# Side-chain substitutions in a nanobody against a Helotiales N-methyltransferase

A protein surface that mixes exposed backbone, nonpolar side chains and charges of both signs poses a difficult problem: a binder must cover the nonpolar parts while compensating polar groups for the water they lose. The site examined here, on an N-methyltransferase from Helotiales, presented such a mixture across several strands and their neighbouring loops and helices. All structures and binding effects described below were predicted by a model, and experiments might show something different.

The target sequence, possibly a single domain of the enzyme, was: MDTEPDYLLVRGMHSSIRLNLQHYLWKDGLGYLIHPSIPLPRPDSRIADLGTGTGIWLLDLASQLPATTQLYGFDIFPSQYPHAAHLPPNITLSVLDNLQPEPPKDLQGTFDIVHLRLWLGVVPNGDPIALLTHALKLLRRK

The starting nanobody was: QVQLVESGGGLVQPGRSLRLSCAASGYTVSNYINAWYRQAPGKQRELVASIFGDGMTFYADSVKGRFTISRDNGKNTVYLQMNSLKPEDTAVYYCNVYGTDYWGQGTQVTVSS

Computed backbone of the complex, before any changes:
Amino acid sequence: MDTEPDYLLVRGMHSSIRLNLQHYLWKDGLGYLIHPSIPLPRPDSRIADLGTGTGIWLLDLASQLPATTQLYGFDIFPSQYPHAAHLPPNITLSVLDNLQPEPPKDLQGTFDIVHLRLWLGVVPNGDPIALLTHALKLLRRK
Amino acid sequence: QVQLVESGGGLVQPGRSLRLSCAASGYTVSNYINAWYRQAPGKQRELVASIFGDGMTFYADSVKGRFTISRDNGKNTVYLQMNSLKPEDTAVYYCNVYGTDYWGQGTQVTVSS
Repeated sequence: MDTEPDYLLVRGMHSSIRLNLQHYLWKDGLGYLIHPSIPLPRPDSRIADLGTGTGIWLLDLASQLPATTQLYGFDIFPSQYPHAAHLPPNITLSVLDNLQPEPPKDLQGTFDIVHLRLWLGVVPNGDPIALLTHALKLLRRK
Repeated sequence: QVQLVESGGGLVQPGRSLRLSCAASGYTVSNYINAWYRQAPGKQRELVASIFGDGMTFYADSVKGRFTISRDNGKNTVYLQMNSLKPEDTAVYYCNVYGTDYWGQGTQVTVSS
């Protein structure tokens, strides 16, 4: 049974270094940040990163997309977030438990793209339903 | 260390206006979602308004068209302009970094004839 405590117990400065290293290892292996088959967002597209950790995926993405793109990072542990003085102006961070299937109403239907990475060991009992429900509710309806 | 200090509450007559301020320190308001909540006696704390990093706003139905959330990034301050106040708006108003346990101490707004 996967539980929140195991994930929580590894959070700290050493976890920040590990998460940043994992990002670049994944990027090297995949060769992309957003899969090439996903349409290029509008210039002002809103992109959410769930379980953003240190925010490194968003920071890397911000270097490659127009500054009009609005990038959002969500995690339950803000202690891993970069010091505020060094965030690009188009990155917004917030605290949110993405394992709650109903996100707050003010966030629902507001995002064009929702990104999920490295959740396999975090979802309870290996069951992604709550996470996926949460992500779907963040997406704009077509 | 995150600190949030609300000011601007008071006693006003119905139909009048107040402007609440939330002076923030320890984080940059434009890189986080900031919110105003309120709690009337005997009621649960409720979200009033939020402002997103890109300036998008959200309002509770009970305050739409009367209240405006805004911010001044240079002063690291979040505001709530409250127009056309009603007795039902009487509450303690709290500034919050959305989703966190970082709250101000609150400022009392009382709307009474």

Residues were numbered sequentially along each chain, without an antibody numbering scheme. Of the nanobody's three binding loops, CDR1 lay along target residues L87 to S94, CDR2 spanned target R46, Y72 and the helix bearing D106, and CDR3 reached target V95, P104 and D106. Each step made one substitution in the parent, the best nanobody up to that point.

## Step 1: D54N

D54N, in CDR2, was predicted to weaken binding. The parent's aspartate formed a salt bridge with target R46, hydrogen-bonded to Y72 and packed against Q70. The variant could not be placed reliably, but since asparagine is similar in size and neutral, loss of the charge pairing was the likely cause. D54 stayed.

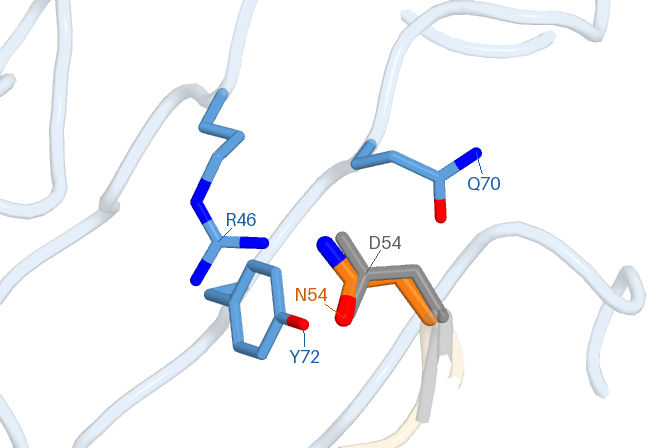
D54N laid onto the parent's pose, with the old side chain in gray, the new one in orange and target R46, Q70 and Y72 in blue. The close-ups each come from a single predicted structure, whose polar contacts are dashed; the text counts only contacts that most of the models share.

## Step 2: G53H

The neighbouring CDR2 substitution, G53H, underperformed in silico and was dropped. Glycine had only grazed target Y72 and T92, and no dependable binding geometry emerged for histidine. Its ring may have crowded the interface, or the loop may have needed glycine's backbone freedom.

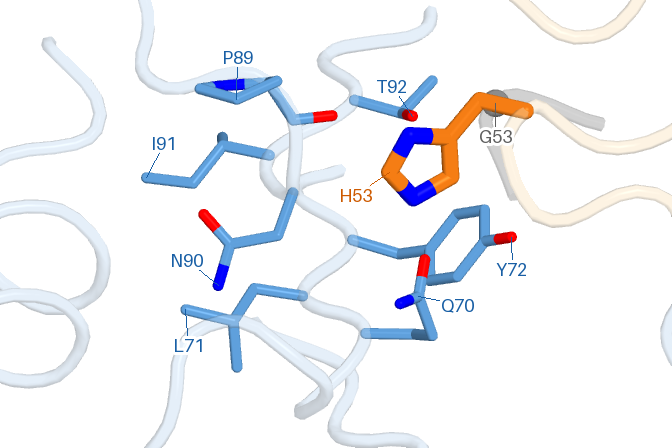
G53H beside target Q70 to Y72 and P89 to T92.

## Step 3: F58M

With F58M in CDR2, the nanobody was expected to be a weaker binder, so phenylalanine remained. Its ring had rested against target K105 and D106, whereas the variant's placement was uncertain. A flexible methionine probably covered this helical surface less effectively than a flat, rigid ring.

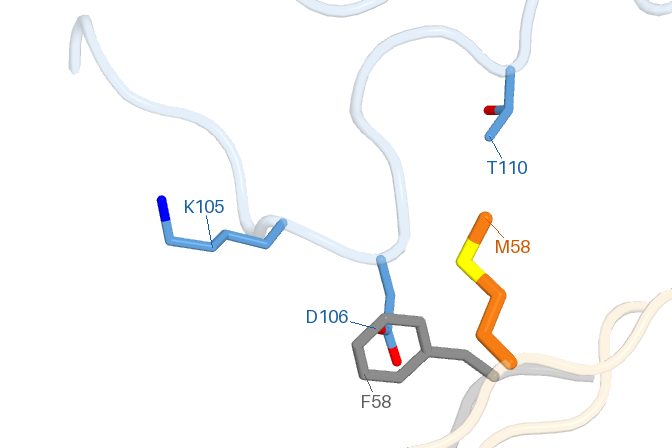
F58M with target K105, D106 and T110.

## Step 4: G53S

G53S ranked lower than the parent and was discarded. What replaced glycine's glancing contact with target Y72 and T92 could not be established, because the modelled complex was unreliable. That even a small side chain was unfavourable suggested very little room here, or a CDR2 turn best suited to glycine.

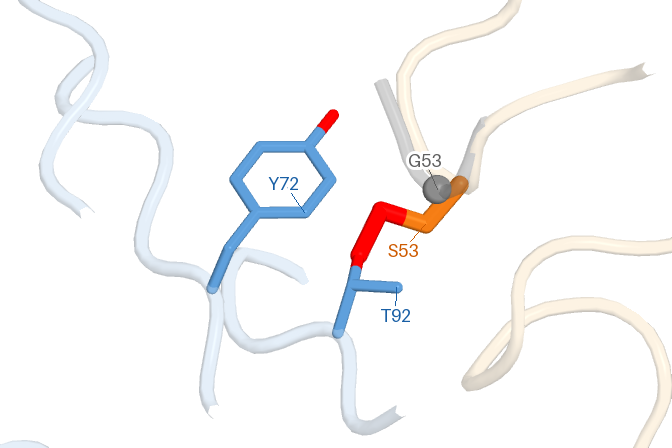
G53S near target Y72 and T92.

## Step 5: M56S

Weaker binding was predicted for M56S, in CDR2, and the parent stood. Methionine had packed against target R46 and T110; the serine variant had no well-defined position on the target. A short polar group presumably could not reach the nonpolar portions of those side chains.

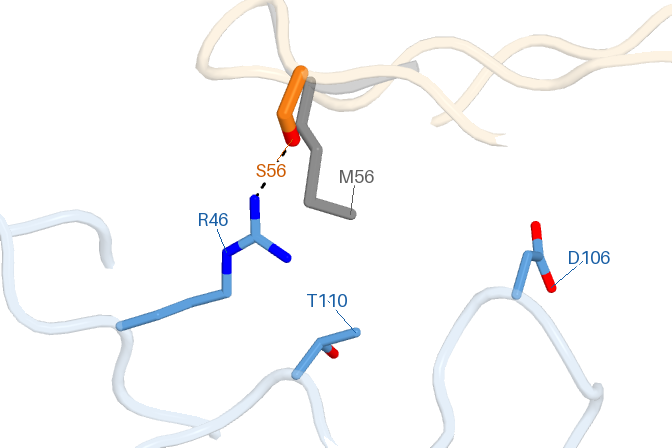
M56S with target R46, D106 and T110.

## Step 6: F58W

F58W ranked about level with the parent and was not adopted. Where phenylalanine contacted both target K105 and D106, tryptophan packed against D106 alone. Taken with F58M, this suggested that an aromatic face suited the position, while a larger one offered no net benefit.

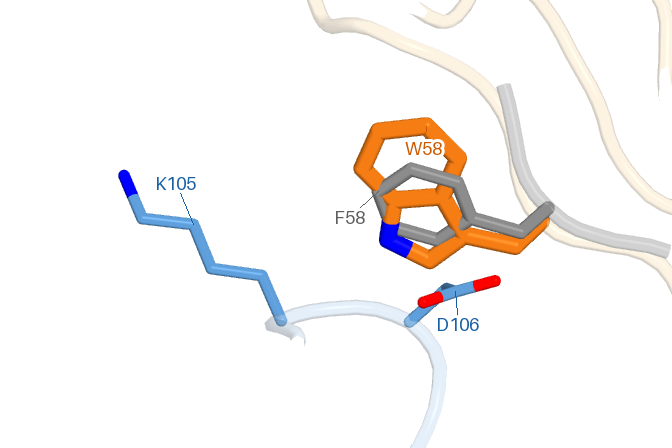
F58W beside target K105 and D106.

## Step 7: Y98R

Y98R, in CDR3, was predicted to strengthen binding, and the variant became the parent. Tyrosine had packed against target P104 and D106 and hydrogen-bonded to the latter. Arginine kept the P104 contact, formed a salt bridge with D106 and added a backbone hydrogen bond to target S94.

Elsewhere, binder I33 gained packing against target Y72, as did the binder's framework residue L47 against target D106. Giving that aspartate a positive partner was a plausible source of the improvement, although these secondary contacts may have contributed.

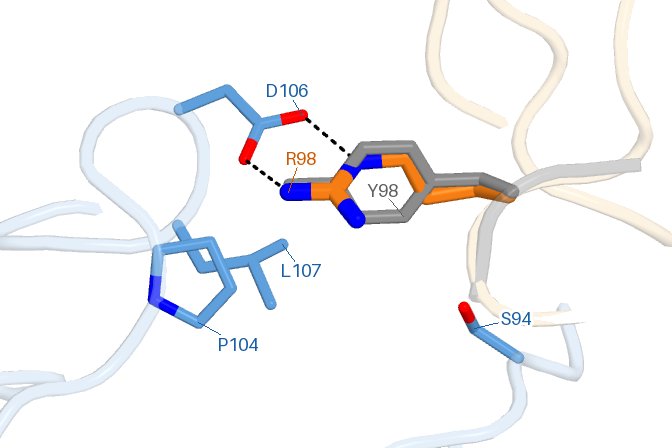
Y98R among target S94, P104, D106 and L107.

## Step 8: N31M

The CDR1 substitution N31M underperformed the new parent in silico and was set aside. Asparagine had hydrogen-bonded to the backbone of target P88 and I91. Methionine lost those bonds, although it preserved the packing against target L87 and the backbone pairing with L93, and also reached A84. The extra nonpolar contact apparently did not repay the loss of an amide able to satisfy exposed backbone.

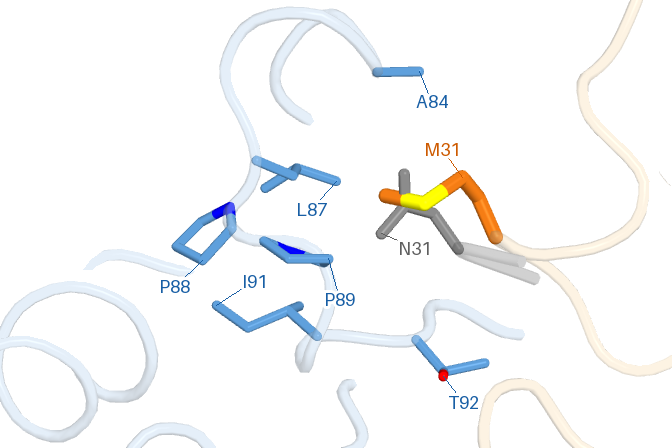
N31M with target A84, L87, P88, P89, I91 and T92.

## Step 9: F52Y

F52Y, in CDR2, ranked far lower, and F52 was retained. The phenyl ring had packed against target Y72 and L107, while the variant yielded no trustworthy complex. Tyrosine differs only by a hydroxyl, so the site probably lacked either the space or a hydrogen-bonding partner for that group.

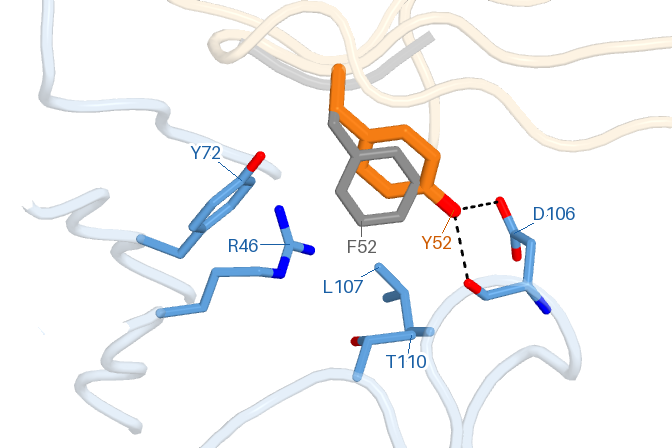
F52Y amid target R46, Y72, D106, L107 and T110.

## Step 10: G99F

A much weaker binder was expected from G99F, in CDR3, which was not carried forward. Glycine had made only marginal contact with target V95, and the variant's binding mode was unresolved. The bulky ring may have clashed with the target or distorted the loop beside binder R98. Sparse contact did not necessarily mean usable space.

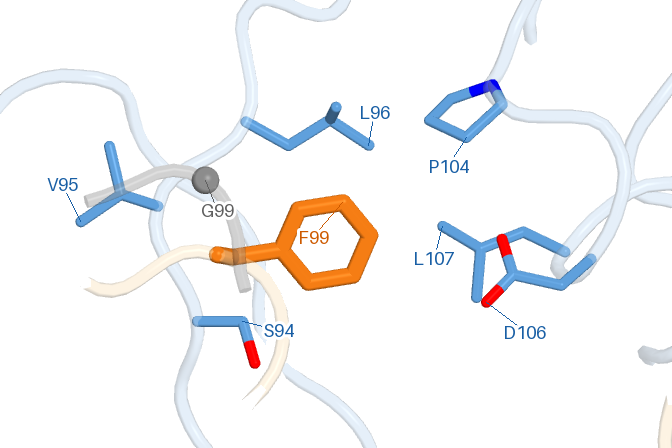
G99F with target S94 to L96, P104, D106 and L107.

## Step 11: T100S

T100S, also in CDR3, outperformed the parent in silico and was kept alongside Y98R. Threonine had packed against target V95, which serine merely brushed. However, new backbone-to-backbone hydrogen bonds joined binder I33 to target L93 and binder R98 to target V95. Removing threonine's methyl group may have let the main chains settle closer, exchanging some side-chain packing for better pairing along the target strand.

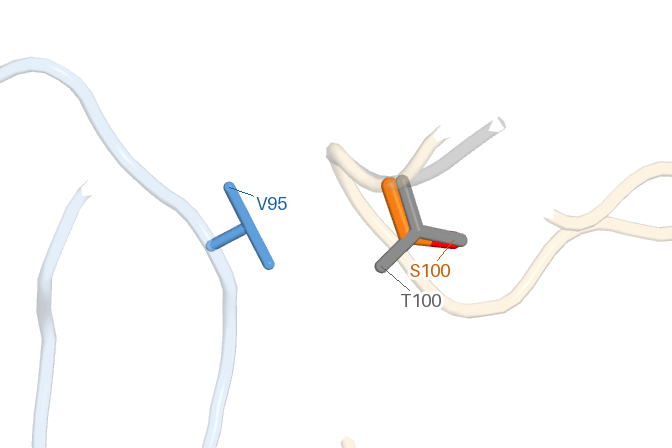
T100S next to target V95.

## Step 12: S30R

With S30R in CDR1, the nanobody was expected to be a stronger binder, and this variant became the parent. Serine had scarcely engaged target P89, I91 and T92. Arginine packed against P89, while binder Y32 gained contact with target Y81. No new salt bridge appeared, so the benefit probably reflected packing by the long side chain and a small adjustment of the loop.

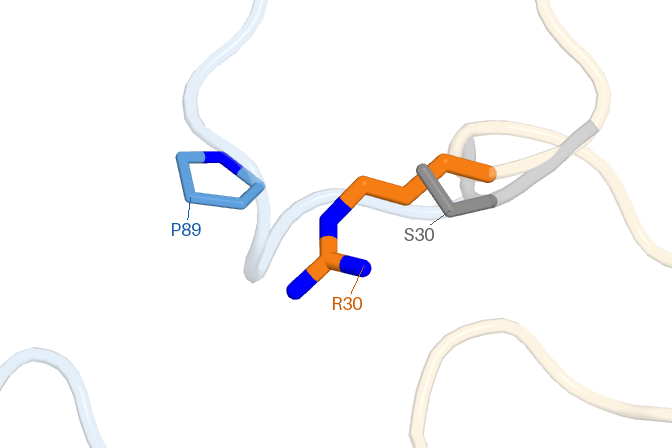
S30R next to target P89.

## Step 13: F52N

F52N was predicted to weaken binding greatly and was rejected. The parent's ring lay against target Y72 and L107, but the asparagine variant could not be positioned with confidence. A small polar amide was presumably a poor match for these aromatic and aliphatic neighbours.

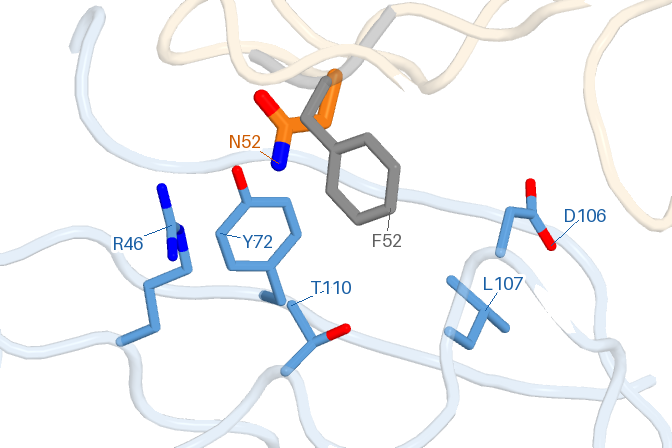
F52N laid onto the parent's pose, with target R46, Y72, D106, L107 and T110.

## Step 14: F52I

F52I underperformed by a wide margin in silico, leaving the parent unchanged. Isoleucine still contacted target Y72 but no longer L107. Although binder D54 gained a backbone hydrogen bond to target Q70, binder Y32 lost target Y81, and binder I33 lost both its packing against target Y72 and its backbone bond with L93. Hydrophobicity alone thus seemed insufficient: phenylalanine's shape may also have helped to seat CDR1.

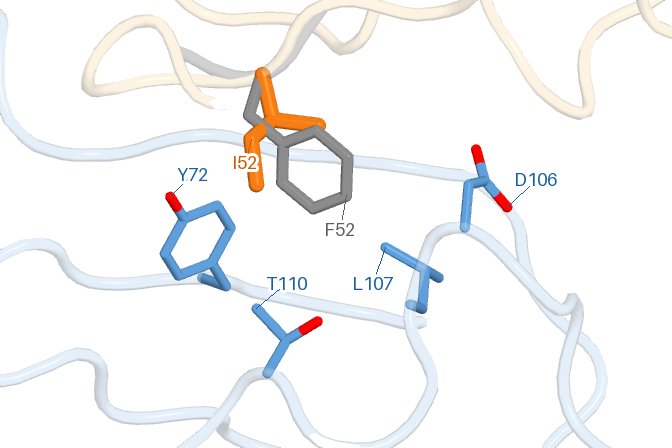
F52I with target Y72, D106, L107 and T110.

## Step 15: S50G

The CDR2 substitution S50G ranked far below the parent and was dropped. Serine had hydrogen-bonded to target D106, whereas glycine made no persistent contact. Binder F52 now packed against D106, but binder F58 lost target K105, and binder R98 lost its backbone bond with target V95. The hydroxyl probably helped to satisfy the carboxylate and align the interface; glycine's flexibility may have added to the cost.

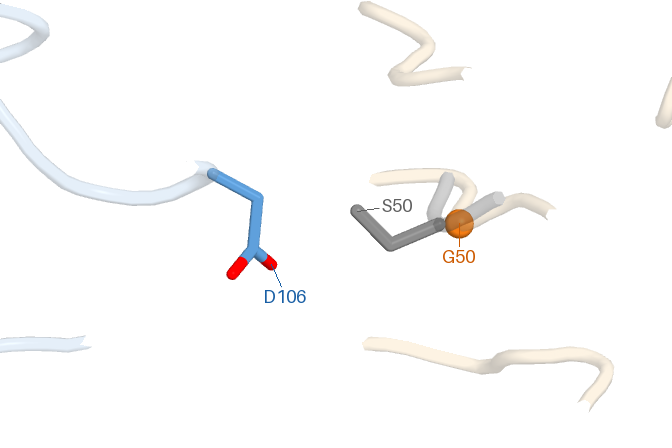
S50G near target D106.

## Step 16: R98Y

The reversion R98Y was expected to give a much weaker binder, so arginine stayed. Tyrosine kept the backbone bond to target S94 and the P104 contact, and packed against target D106 and L107. Yet the salt bridge to D106 became a neutral group's hydrogen bond, and backbone pairing with target V95 disappeared. As in step 7, charge complementarity appeared to matter more here than aromatic packing.

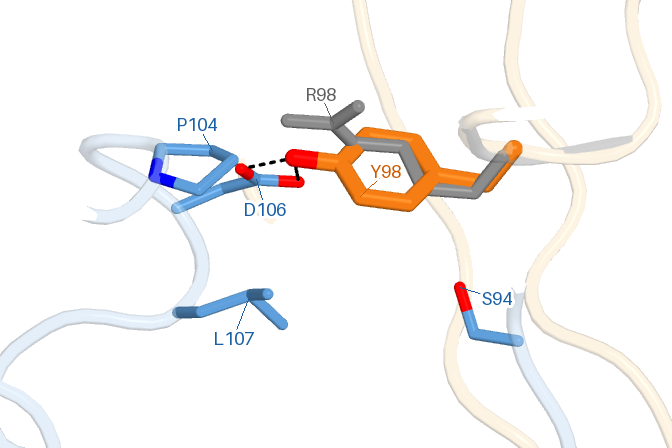
R98Y among target S94, P104, D106 and L107.

## Step 17: I33A

I33A, in CDR1, was predicted to weaken binding sharply and was not retained. Alanine preserved the backbone bond with target L93 but gave up isoleucine's packing against target Y72, F74 and S94. New packing by binder S50 against target D106, and by binder F52 against target T92 and D106, did not compensate. The truncation probably left a poorly filled space over the strands.

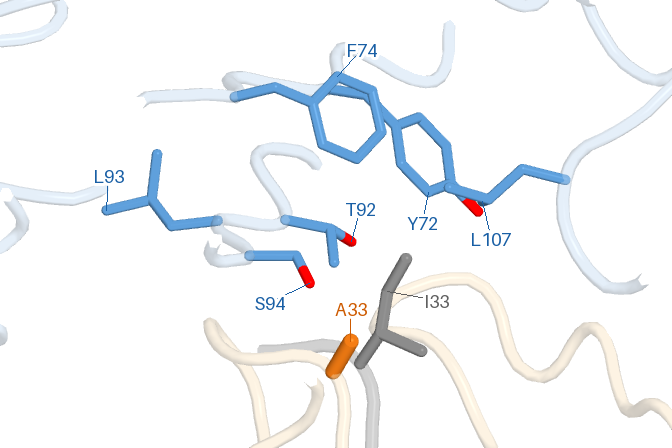
I33A with target Y72, F74, T92 to S94 and L107.

## The final design

The best design was the one obtained in step 12, carrying S30R, Y98R and T100S. It ranked far higher than the starting nanobody, and its interface was predicted with confidence. In the final model, binder S100 did pack against target V95, a firmer contact than when the serine was first introduced.

Its sequence was: QVQLVESGGGLVQPGRSLRLSCAASGYTVRNYINAWYRQAPGKQRELVASIFGDGMTFYADSVKGRFTISRDNGKNTVYLQMNSLKPEDTAVYYCNVRGSDYWGQGTQVTVSS

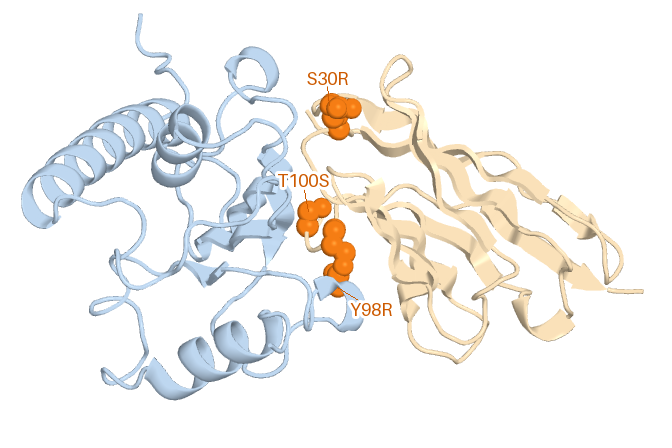
The final complex, with the target in pale blue, the binder in pale orange and the side chains changed by S30R, Y98R and T100S as orange spheres.

## What the predictions favoured at this site

The predictions favoured a closely fitted nonpolar centre, with binder F52 against target Y72 and L107, and binder I33 over target Y72, F74 and S94. Phenylalanine was strongly preferred to tyrosine, asparagine and isoleucine at position 52, and position 33 appeared to need more bulk than alanine supplied. Nearby, the models preferred the long methionine at binder position 56 and an aromatic ring at 58.

Around this centre, they favoured specific partners for the target's polar groups. Target D106 was best served by a positive charge at binder position 98 together with a hydroxyl at 50, and target R46 by a carboxylate at binder position 54. The backbone of target P88 and I91 suited the amide of binder N31. A small serine at binder position 100 accompanied fuller backbone pairing with target L93 and V95, and arginine at binder position 30 extended the packing to target P89.

The changes to avoid, according to these predictions, were neutralising either salt bridge, removing the hydrogen-bonding groups of binder N31 or S50, shrinking or reshaping the central nonpolar residues, and replacing binder G53 or placing a bulky ring at G99.